Side-chain preferences at a modelled interface between a nanobody and the antitoxin HipB

The starting design was a nanobody of 124 residues that lay with all three complementarity-determining regions (CDRs) against a largely helical surface of the antitoxin HipB from Gammaproteobacteria. All structures and all shifts in binding described here came from prediction, not measurement. Residues are numbered sequentially along each chain, not by an antibody scheme.

Target sequence: MVITTAKMLSHVIREFRYQGDLSQTDVAKLSGTTQARISAFENEPERTKLETLFKILAGLELELIVQPRKKSSDTARSIKEPTATYDDDEAW

Starting design: EVQLVESGGGVVQPGGSLRLSCAASGFTRRSPSLYWYRQAAGIERELIASISIRDDAFYVDSVKGRFTISRDNSENTMYLQMNSLRAEDTGLYYCTALLYTLRAGVPASTTEYWGQGTLVTVSS

Backbone model:
Amino acid sequence: MVITTAKMLSHVIREFRYQGDLSQTDVAKLSGTTQARISAFENEPERTKLETLFKILAGLELELIVQPRKKSSDTARSIKEPTATYDDDEAW
Amino acid sequence: EVQLVESGGGVVQPGGSLRLSCAASGFTRRSPSLYWYRQAAGIERELIASISIRDDAFYVDSVKGRFTISRDNSENTMYLQMNSLRAEDTGLYYCTALLYTLRAGVPASTTEYWGQGTLVTVSS
């Protein structure tokens, strides 16, 4: 998943918290930070220090990858993608 | 088996409206996180909107105010109402689902599922 804004990042990270059945307090414990800082990240991510962001990512076992933006692709829709494998029992 | 089936694509004039649907099935215990992606010719797929499992919506700036995402929680069906359509909205629209798993003693993982796409053409 390519993330281009702080708001998109906070939305995606909040979704991961929901899927893990984690409260903000649970993420705070995993991340070595406070529930208030988790709440602030989810609501105002553009004001969050990078140090706090990396603690949250580590607590959720996530990492950042920095790469050039791609402007175009001549690759058609792939039945098998690196981030998803499809057969009769799964989408893609 | 997991299936994502998009529908509602078609041809529409600039300024027109379309409503896309994504029926998600085969998810065993939880509603997945659901996303709409768009792919114009010669461009990589881009996220345009998503709806959380708690019904919080996210939009990229290029569609904010024109598109509305919603979910029917009883049927795991996601909708994208597209208003004020522009030529640059032309492309294949994909429904996707993302599962994230975090358990003690097991490395975290993600799985993405993709529909086949529905074509939206905005032309006069």
């Amino acid at each position: 998943m390519v993330i281009t804004t702080a708001k998109m990042l906070s939305h995606v990270i909040r979704e991961f918290r929901y899927q893990g059945d984690l409260s903000q307090t649970d993420v705070a414990k995993l991340s070595g930070t406070t529930q208030a800082r988790i709440s602030a990240f989810e609501n105002e991510p553009e004001r969050t220090k990078l140090e706090t962001l990396f603690k949250i990512l580590a607590g959720l076992e996530l990492e950042l990858i920095v790469q050039p933006r791609k402007k175009s692709s001549d690759t058609a829709r792939s039945i098998k993608e690196p981030t998803a494998t499809y057969d009769d029992d799964e989408a893609w | 088996e997991v299936q994502l089936v998009e529908s509602g694509g078609g041809v529409v004039q600039p300024g027109g409206s379309l409503r896309l649907s994504c029926a998600a099935s085969g998810f065993t215990r939880r509603s997945p996180s659901l996303y709409w992606y768009r792919q114009a010719a010669g461009i990589e797929r881009e996220l345009i909107a998503s709806i959380s499992i708690r019904d919080d919506a996210f939009y990229v700036d290029s569609v904010k105010g024109r598109f509305t995402i919603s979910r029917d929680n009883s049927e795991n069906t996601m909708y994208l109402q597209m208003n004020s359509l522009r030529a640059e909205d032309t492309g294949l629209y994909y429904c996707t689902a993302l599962l994230y798993t975090l358990r003690a003693g097991v490395p975290a993982s993600t799985t993405e599922y993709w529909g086949q796409g529905t074509l939206v053409t905005v032309s006069s």

In CDR1, Arg30 formed a salt bridge with target Asp21, and Ser33 hydrogen-bonded to target Glu15 and Gln19. CDR2 followed the same helix, with Ile53 and Arg54 against target Tyr18 and Phe58 across target Lys7, Met8 and His11. In CDR3, Leu98 and Tyr100 both met target Phe16, while Leu102 rested on target Leu60 and Glu61. Framework residues reached target Met1, Met8 and Lys70. Each variant was made from, and compared with, the best design so far, called the template.

The variant Y100Q+V106I, in CDR3, was a poorer predicted binder than the starting design. Tyr100 had hydrogen-bonded through its backbone to target Gln19 and through its hydroxyl to the backbone of target Leu60. Glutamine stayed against target Phe16 but made neither bond. Ile106 gained packing against target Leu30 and Glu61, yet the pose shifted and binder Ala108 lost its bond to that glutamate. The lost bonds may have outweighed the new packing, although the two changes were not separated.

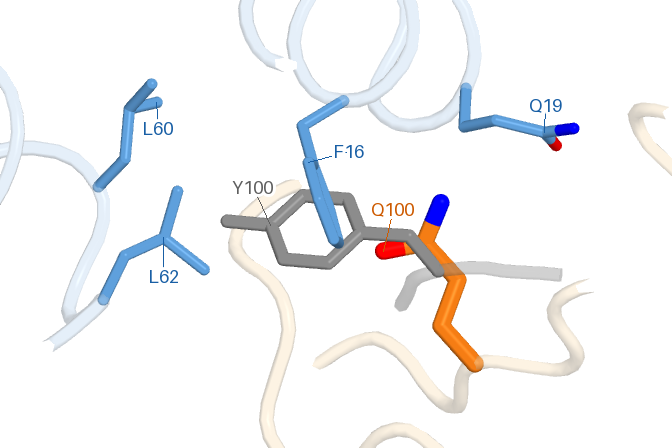
Y100Q, with the old side chain in gray, the new one in orange and target Phe16, Gln19, Leu60 and Leu62 in blue. Here and below, any dashes link polar atoms that lie close in one sampled model; the text goes by what most predictions agree on, which may be fewer bonds.

Y100L alone was predicted to impair binding severely. The model could no longer place the nanobody reliably, so no contacts could be assigned to the leucine. Leucine is hydrophobic but has neither the ring that lay on target Phe16 nor the hydroxyl that reached target Leu60, which suggested that hydrophobicity alone was insufficient here.

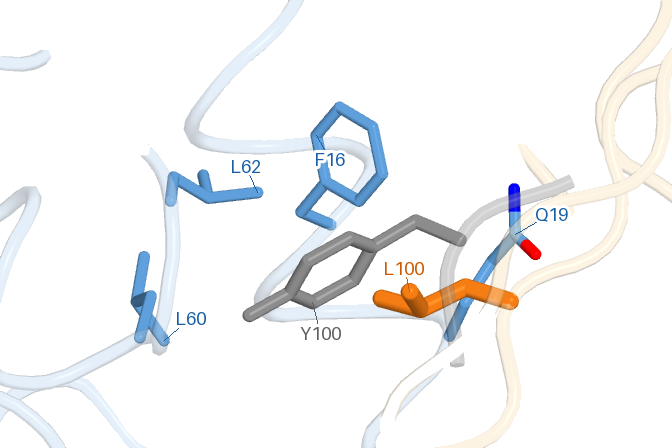
Y100L beside target Phe16, Gln19, Leu60 and Leu62.

With L98N+Y113L, both in CDR3, the nanobody was less likely to bind, by the model. Leu98 had touched target Phe16 and made a backbone hydrogen bond to target Gln19, whereas Tyr113 had no consistent partner. Again no dependable pose emerged. A polar asparagine may have suited this nonpolar spot poorly, but an indirect effect of replacing Tyr113 could not be excluded.

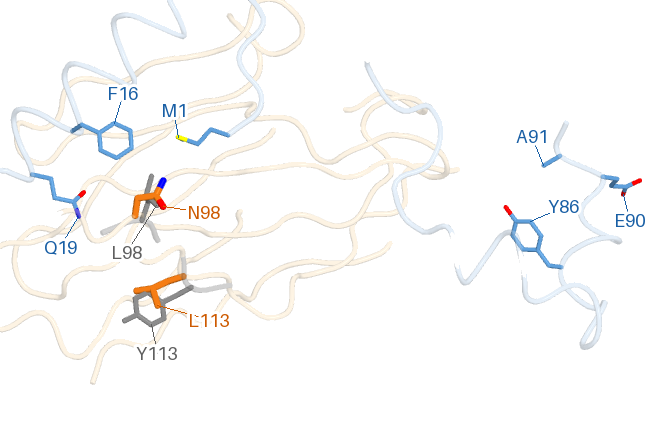
L98N+Y113L with target Met1, Phe16, Gln19, Tyr86, Glu90 and Ala91.

R29K+R54Y, spanning CDR1 and CDR2, was predicted to improve binding and became the template. Arg29 had made no lasting contact, but Lys29 lay against target Tyr18, hydrogen-bonded to its backbone and formed a salt bridge with target Asp21. Lysine suits such a site, offering a nonpolar stem to the ring and a charged tip to the acid. Binder position 54 meanwhile moved from target Tyr18 to Arg14, and in the shifted pose binder Ser50 lost its bond to target His11. The gain belonged to the pair, and the departure of Arg54 may have made room for Lys29.

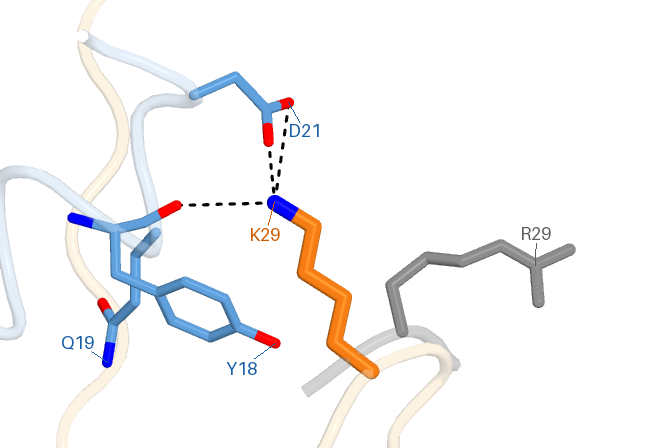
R29K near target Tyr18, Gln19 and Asp21, with the old binder laid onto the new pose.

On this template, K29I was far inferior by the score. Isoleucine kept none of the lysine's contacts with target Tyr18 and Asp21, and binder Tyr54 slid from target Arg14 to Tyr18, in an arrangement resembling the start. A short, branched, uncharged side chain cannot supply the salt bridge or the hydrogen bond, and these had probably helped to hold the new pose.

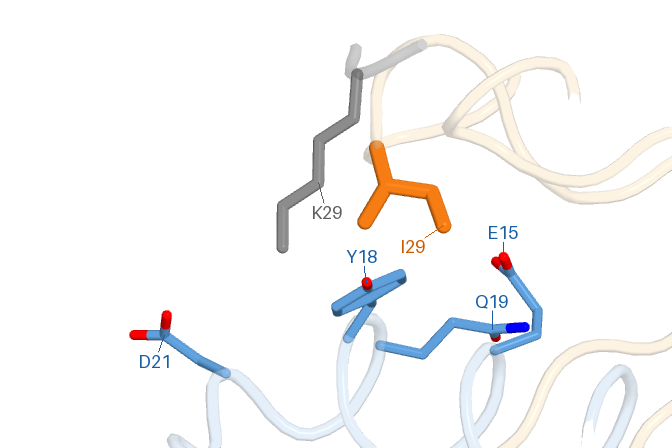
K29I beside target Glu15, Tyr18, Gln19 and Asp21.

S52N+Y100A gave a much poorer predicted binder. Ser52 in CDR2 had sat against target His11, and Tyr100 had linked target Phe16, Gln19 and Leu60, but the variant's placement was too uncertain to read new contacts. Removal of the tyrosine ring was a plausible cause, given Y100L, though the larger asparagine may also have contributed.

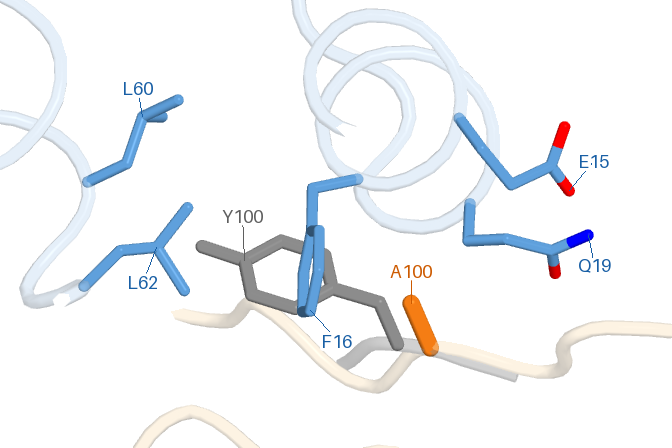
Y100A with target Glu15, Phe16, Gln19, Leu60 and Leu62.

The CDR3 pair L98F+L102Y made the nanobody more likely to bind, by the model, and both changes were carried forward. Phe98 packed against target Met1, where leucine had contacted target Phe16 and Gln19. At binder position 102, contact moved from target Glu61 to Leu22 and Leu30, a nonpolar surface well suited to a ring. The pose adjusted, bringing framework Leu47 onto target Val2 and letting binder Ser52 hydrogen-bond to target His11. The larger side chains appeared to reach hydrophobic patches that the leucines had missed.

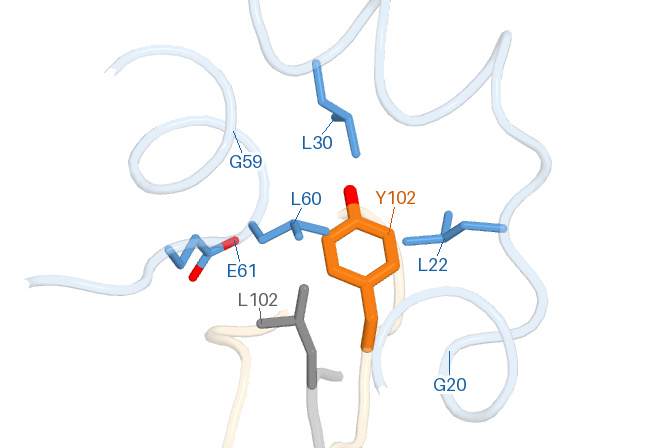
L102Y among target Gly20, Leu22, Leu30, Gly59, Leu60 and Glu61.

F98Y+V106L was predicted to leave binding about the same, and the template was retained. Tyr98 kept the contact with target Met1, added target Phe16 and made a backbone hydrogen bond to target Gln19. Leu106, like the valine, only grazed target Glu61. Position 98 thus seemed to accept either ring, although the extra contacts brought no evident benefit.

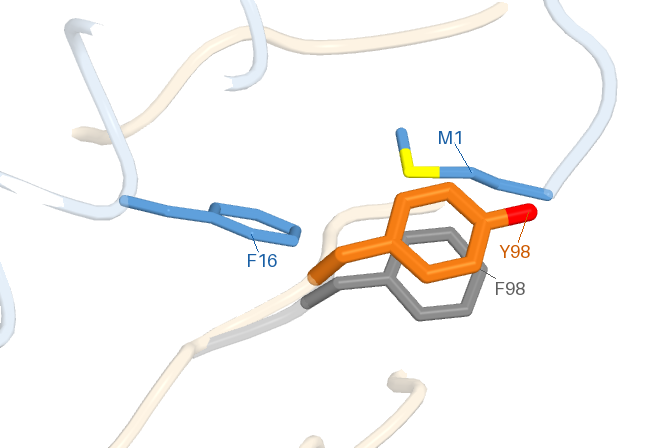
F98Y beside target Met1 and Phe16.

The reversion F98L was predicted to impair binding greatly. Leucine made the backbone bond to target Gln19 but lost target Met1. As the pose moved, binder Tyr35 left target Met8 and binder Leu47 left target Val2. This isolated change showed that Phe98 mattered in the template, probably because its ring helped to seat the nanobody against the target's N-terminus.

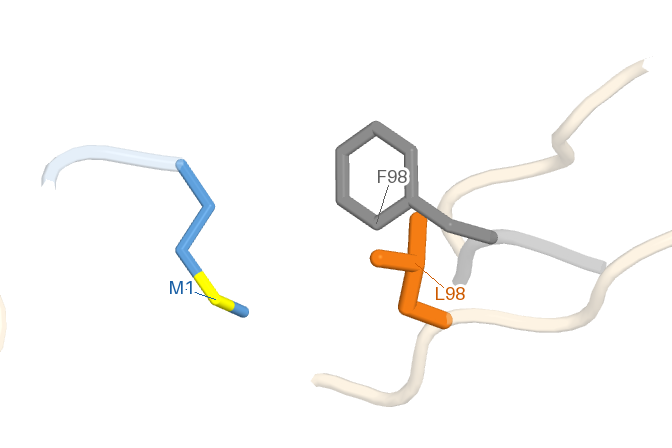
F98L beside target Met1.

Y100V+Y102T was far inferior to the template by the score. Val100 retained target Phe16 and Gln19 but lacked the tyrosine's reach to target Gly20, Leu60 and Leu62. Thr102 gave up target Leu22 and Leu30 and merely brushed target Gln19 and Gly20, and the nanobody adopted a different pose. Two short, branched side chains presumably could not cover the surface that the rings had occupied.

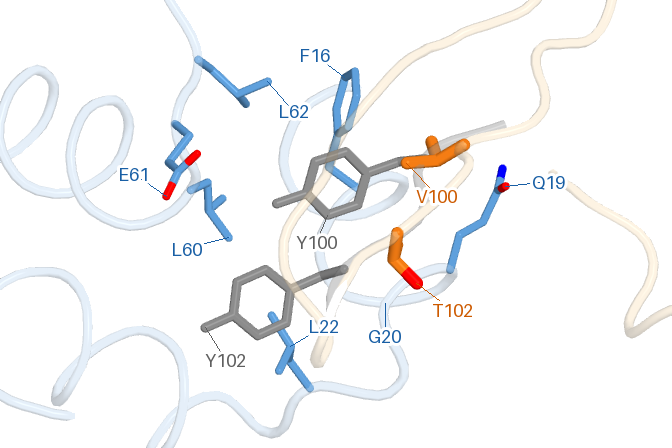
Y100V+Y102T with target Phe16, Gln19, Gly20, Leu22, Leu60, Glu61 and Leu62.

In CDR1, S33G produced a poorer predicted binder. Glycine preserved the backbone hydrogen bond to target Glu15 but removed the one from the serine hydroxyl. The pose shifted, and although CDR2 gained some contacts, binder Lys29 lost its packing on target Tyr18 and its salt bridge with target Asp21. The small hydroxyl may therefore have helped to align the loop on the helix.

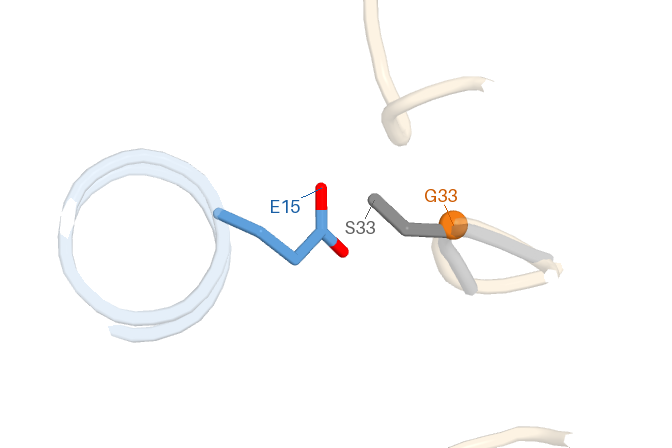
S33G near target Glu15, with the old binder superposed on the new pose.

S31T, in the same loop, was superior by the score and became the template. Neither serine nor threonine touched the target consistently. Elsewhere, binder Tyr54 gained a hydrogen bond to the backbone of target Glu15, and the backbone of binder Phe98 gained one to target Gln19, while bonds from Tyr54 to target Arg14 and from binder Asp56 to target His11 were lost. These exchanges did not clearly explain the result, though threonine may have altered the shape of the loop.

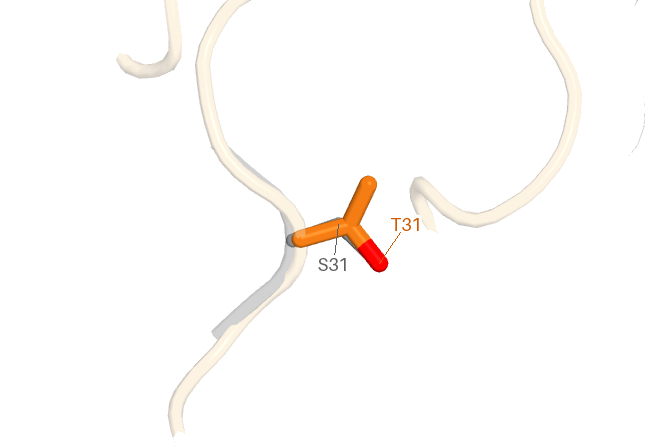
S31T, with the old binder laid onto the new pose and no target residue near enough to draw.

By the model, I53R+F98L was much less likely to bind. Ile53 in CDR2 had rested on target Glu15, whereas Arg53 turned to target Tyr18, as did binder Tyr54, and binder Lys29 lost its packing there. Leu98 kept the contacts with target Met1 and Gln19, but binder Leu47 again left target Val2. Since F98L had been costly alone, the arginine's share of the loss remained unclear.

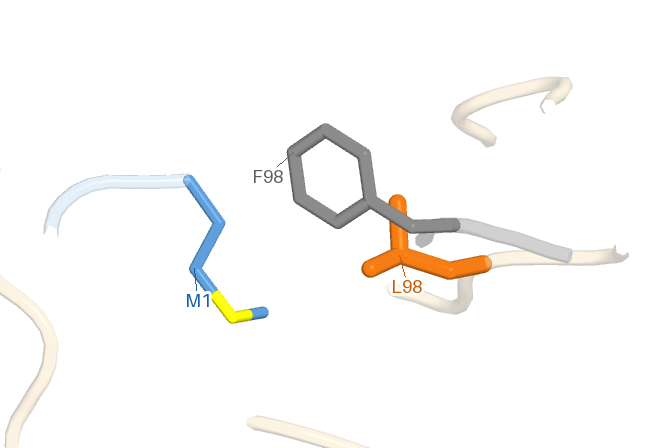
F98L with target Met1.

R30G+Y54H was predicted to impair binding markedly. Glycine removed the contact between binder Arg30 and target Tyr18. Tyr54 had lain across target His11, Arg14 and Glu15, hydrogen-bonding to the helix backbone, but the smaller histidine settled on target Tyr18 instead. Binder Lys29 also lost its hold on target Tyr18 and Asp21. Either change could have disturbed this shared part of the interface.

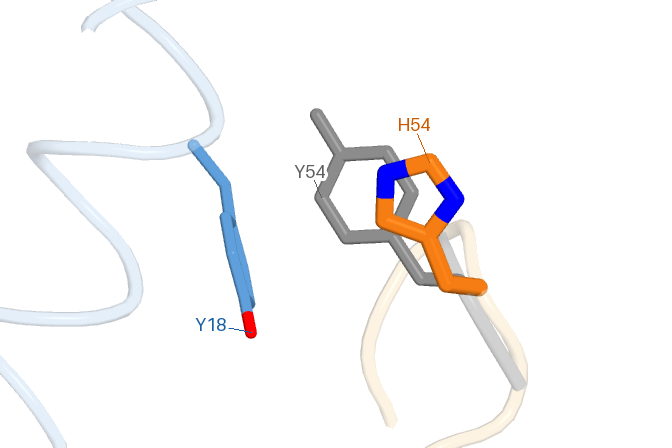
Y54H near target Tyr18, with the old binder superposed on the new pose.

D56E, in CDR2, was about level with the template by the score and was not adopted. Asp56 had touched target His11, and the longer glutamate kept that contact while reaching target Lys7 to form a salt bridge. Surface ion pairs often repay little more than the cost of shedding water and ordering a side chain, which may have applied here.

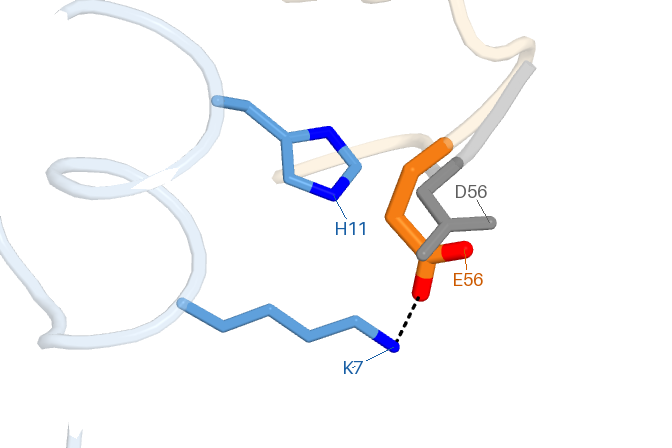
D56E beside target Lys7 and His11.

F58Y+L99R yielded a poorer predicted binder. Tyr58 in CDR2 preserved the packing on target Lys7, Met8 and His11 and added hydrogen bonds to that lysine's backbone and to the histidine. However, binder Ser52 lost its contacts with target His11, so the new hydroxyl may have competed for the same partner. Arg99 in CDR3, like the leucine, scarcely reached target Gln19, but its charge could have acted indirectly, and neither change could be singled out.

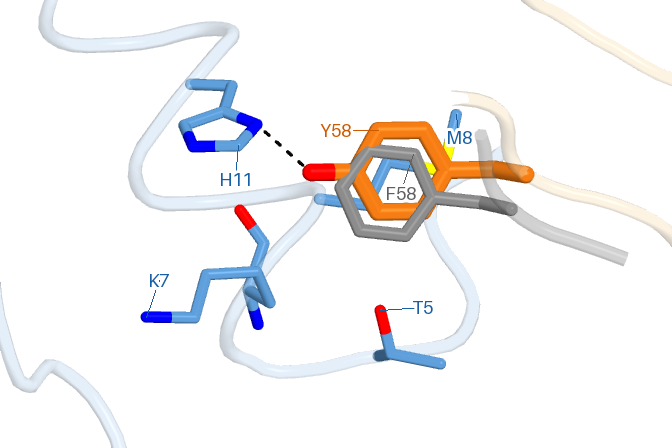
F58Y with target Thr5, Lys7, Met8 and His11.

The reversion Y54R made the nanobody far less likely to bind, by the model. Arginine abandoned the tyrosine's site on target His11, Arg14 and Glu15 and returned to target Tyr18, while binder Lys29 lost both that residue and target Asp21. This single change echoed the histidine variant and suggested that positions 29 and 54 were coupled, with tyrosine occupying its own site and leaving target Tyr18 available to the lysine.

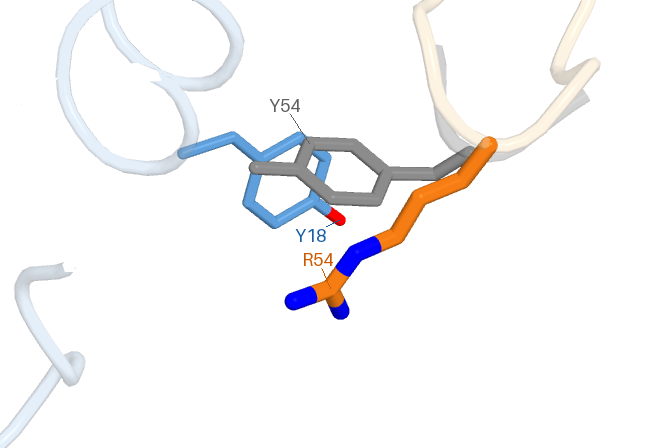
Y54R near target Tyr18, with the old binder laid onto the new pose.

D56P was predicted to impair binding sharply. Proline lost the aspartate's contact with target His11, and in the shifted pose binder Ser52 no longer bonded to that histidine, nor binder Lys29 to target Tyr18. Because glutamate had been tolerated, the likely causes were proline's constraint on the CDR2 backbone, the loss of negative charge, or both.

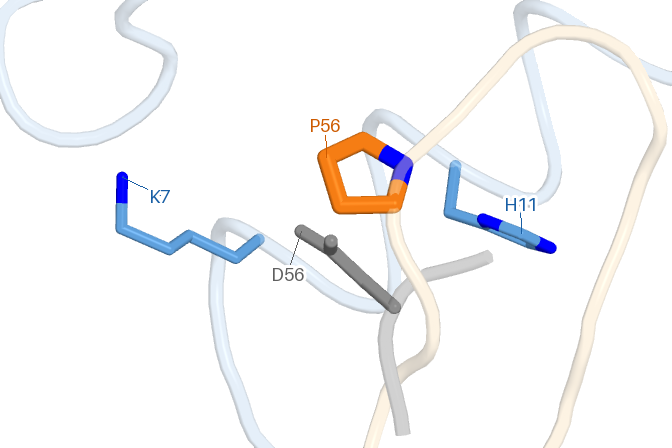
D56P beside target Lys7 and His11.

Y54R+Y102L, which restored two starting residues, was far inferior by the score. Arg54 again moved to target Tyr18, and binder Lys29 lost its contacts there and with target Asp21. Leu102 fell back from target Leu22 and Leu30 to Glu61. Y54R alone had already caused a large predicted loss, so this variant did not establish the separate worth of Tyr102.

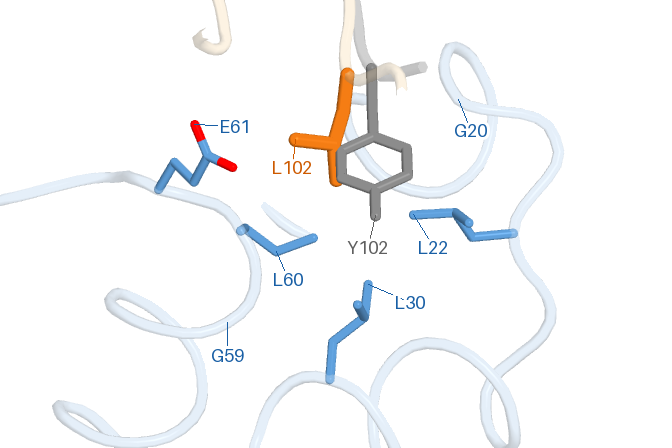
Y102L among target Gly20, Leu22, Leu30, Gly59, Leu60 and Glu61.

The best design overall was the template carrying R29K+S31T+R54Y+L98F+L102Y. It was a far better predicted binder than the starting design, and its interface was modelled with confidence.

Final design: EVQLVESGGGVVQPGGSLRLSCAASGFTKRTPSLYWYRQAAGIERELIASISIYDDAFYVDSVKGRFTISRDNSENTMYLQMNSLRAEDTGLYYCTAFLYTYRAGVPASTTEYWGQGTLVTVSS

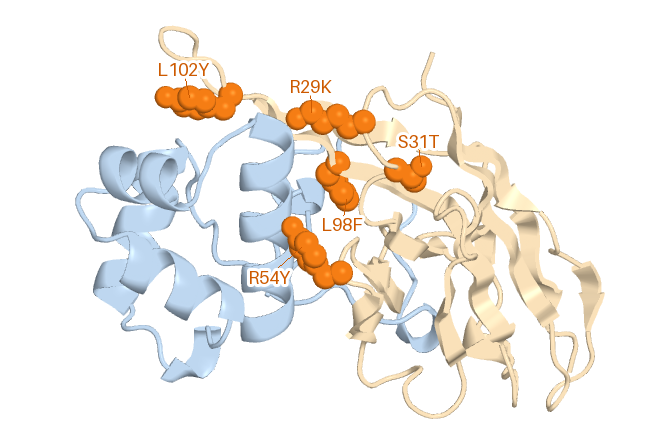
The final complex, with the target in pale blue, the binder in pale orange and the side chains that differ from the start as orange spheres.

Taken together, the predictions favored aromatic side chains in CDR3 against the target's nonpolar patches. Binder position 100 called for tyrosine, with its ring on target Phe16 and its hydroxyl at the backbone of target Leu60. Position 98 was best served by phenylalanine or tyrosine against target Met1. Tyr102 on target Leu22 and Leu30 belonged to the favored arrangement, although it was never tested alone.

Along the target helix, the model preferred lysine at binder position 29 for target Tyr18 and Asp21, paired with tyrosine at 54 for target His11, Arg14 and Glu15. It also favored serine at binder position 33 for target Glu15, either acidic residue at 56 beside target His11, and, for less clear reasons, threonine at 31. Binder Ser52 and Phe58 completed the packing around that histidine. The predictions argued against smaller, nonaromatic residues at binder positions 98 and 100, isoleucine at 29, glycine at 33, arginine at 54 and proline at 56, and they gave little reason to add a polar contact where an existing one would be displaced.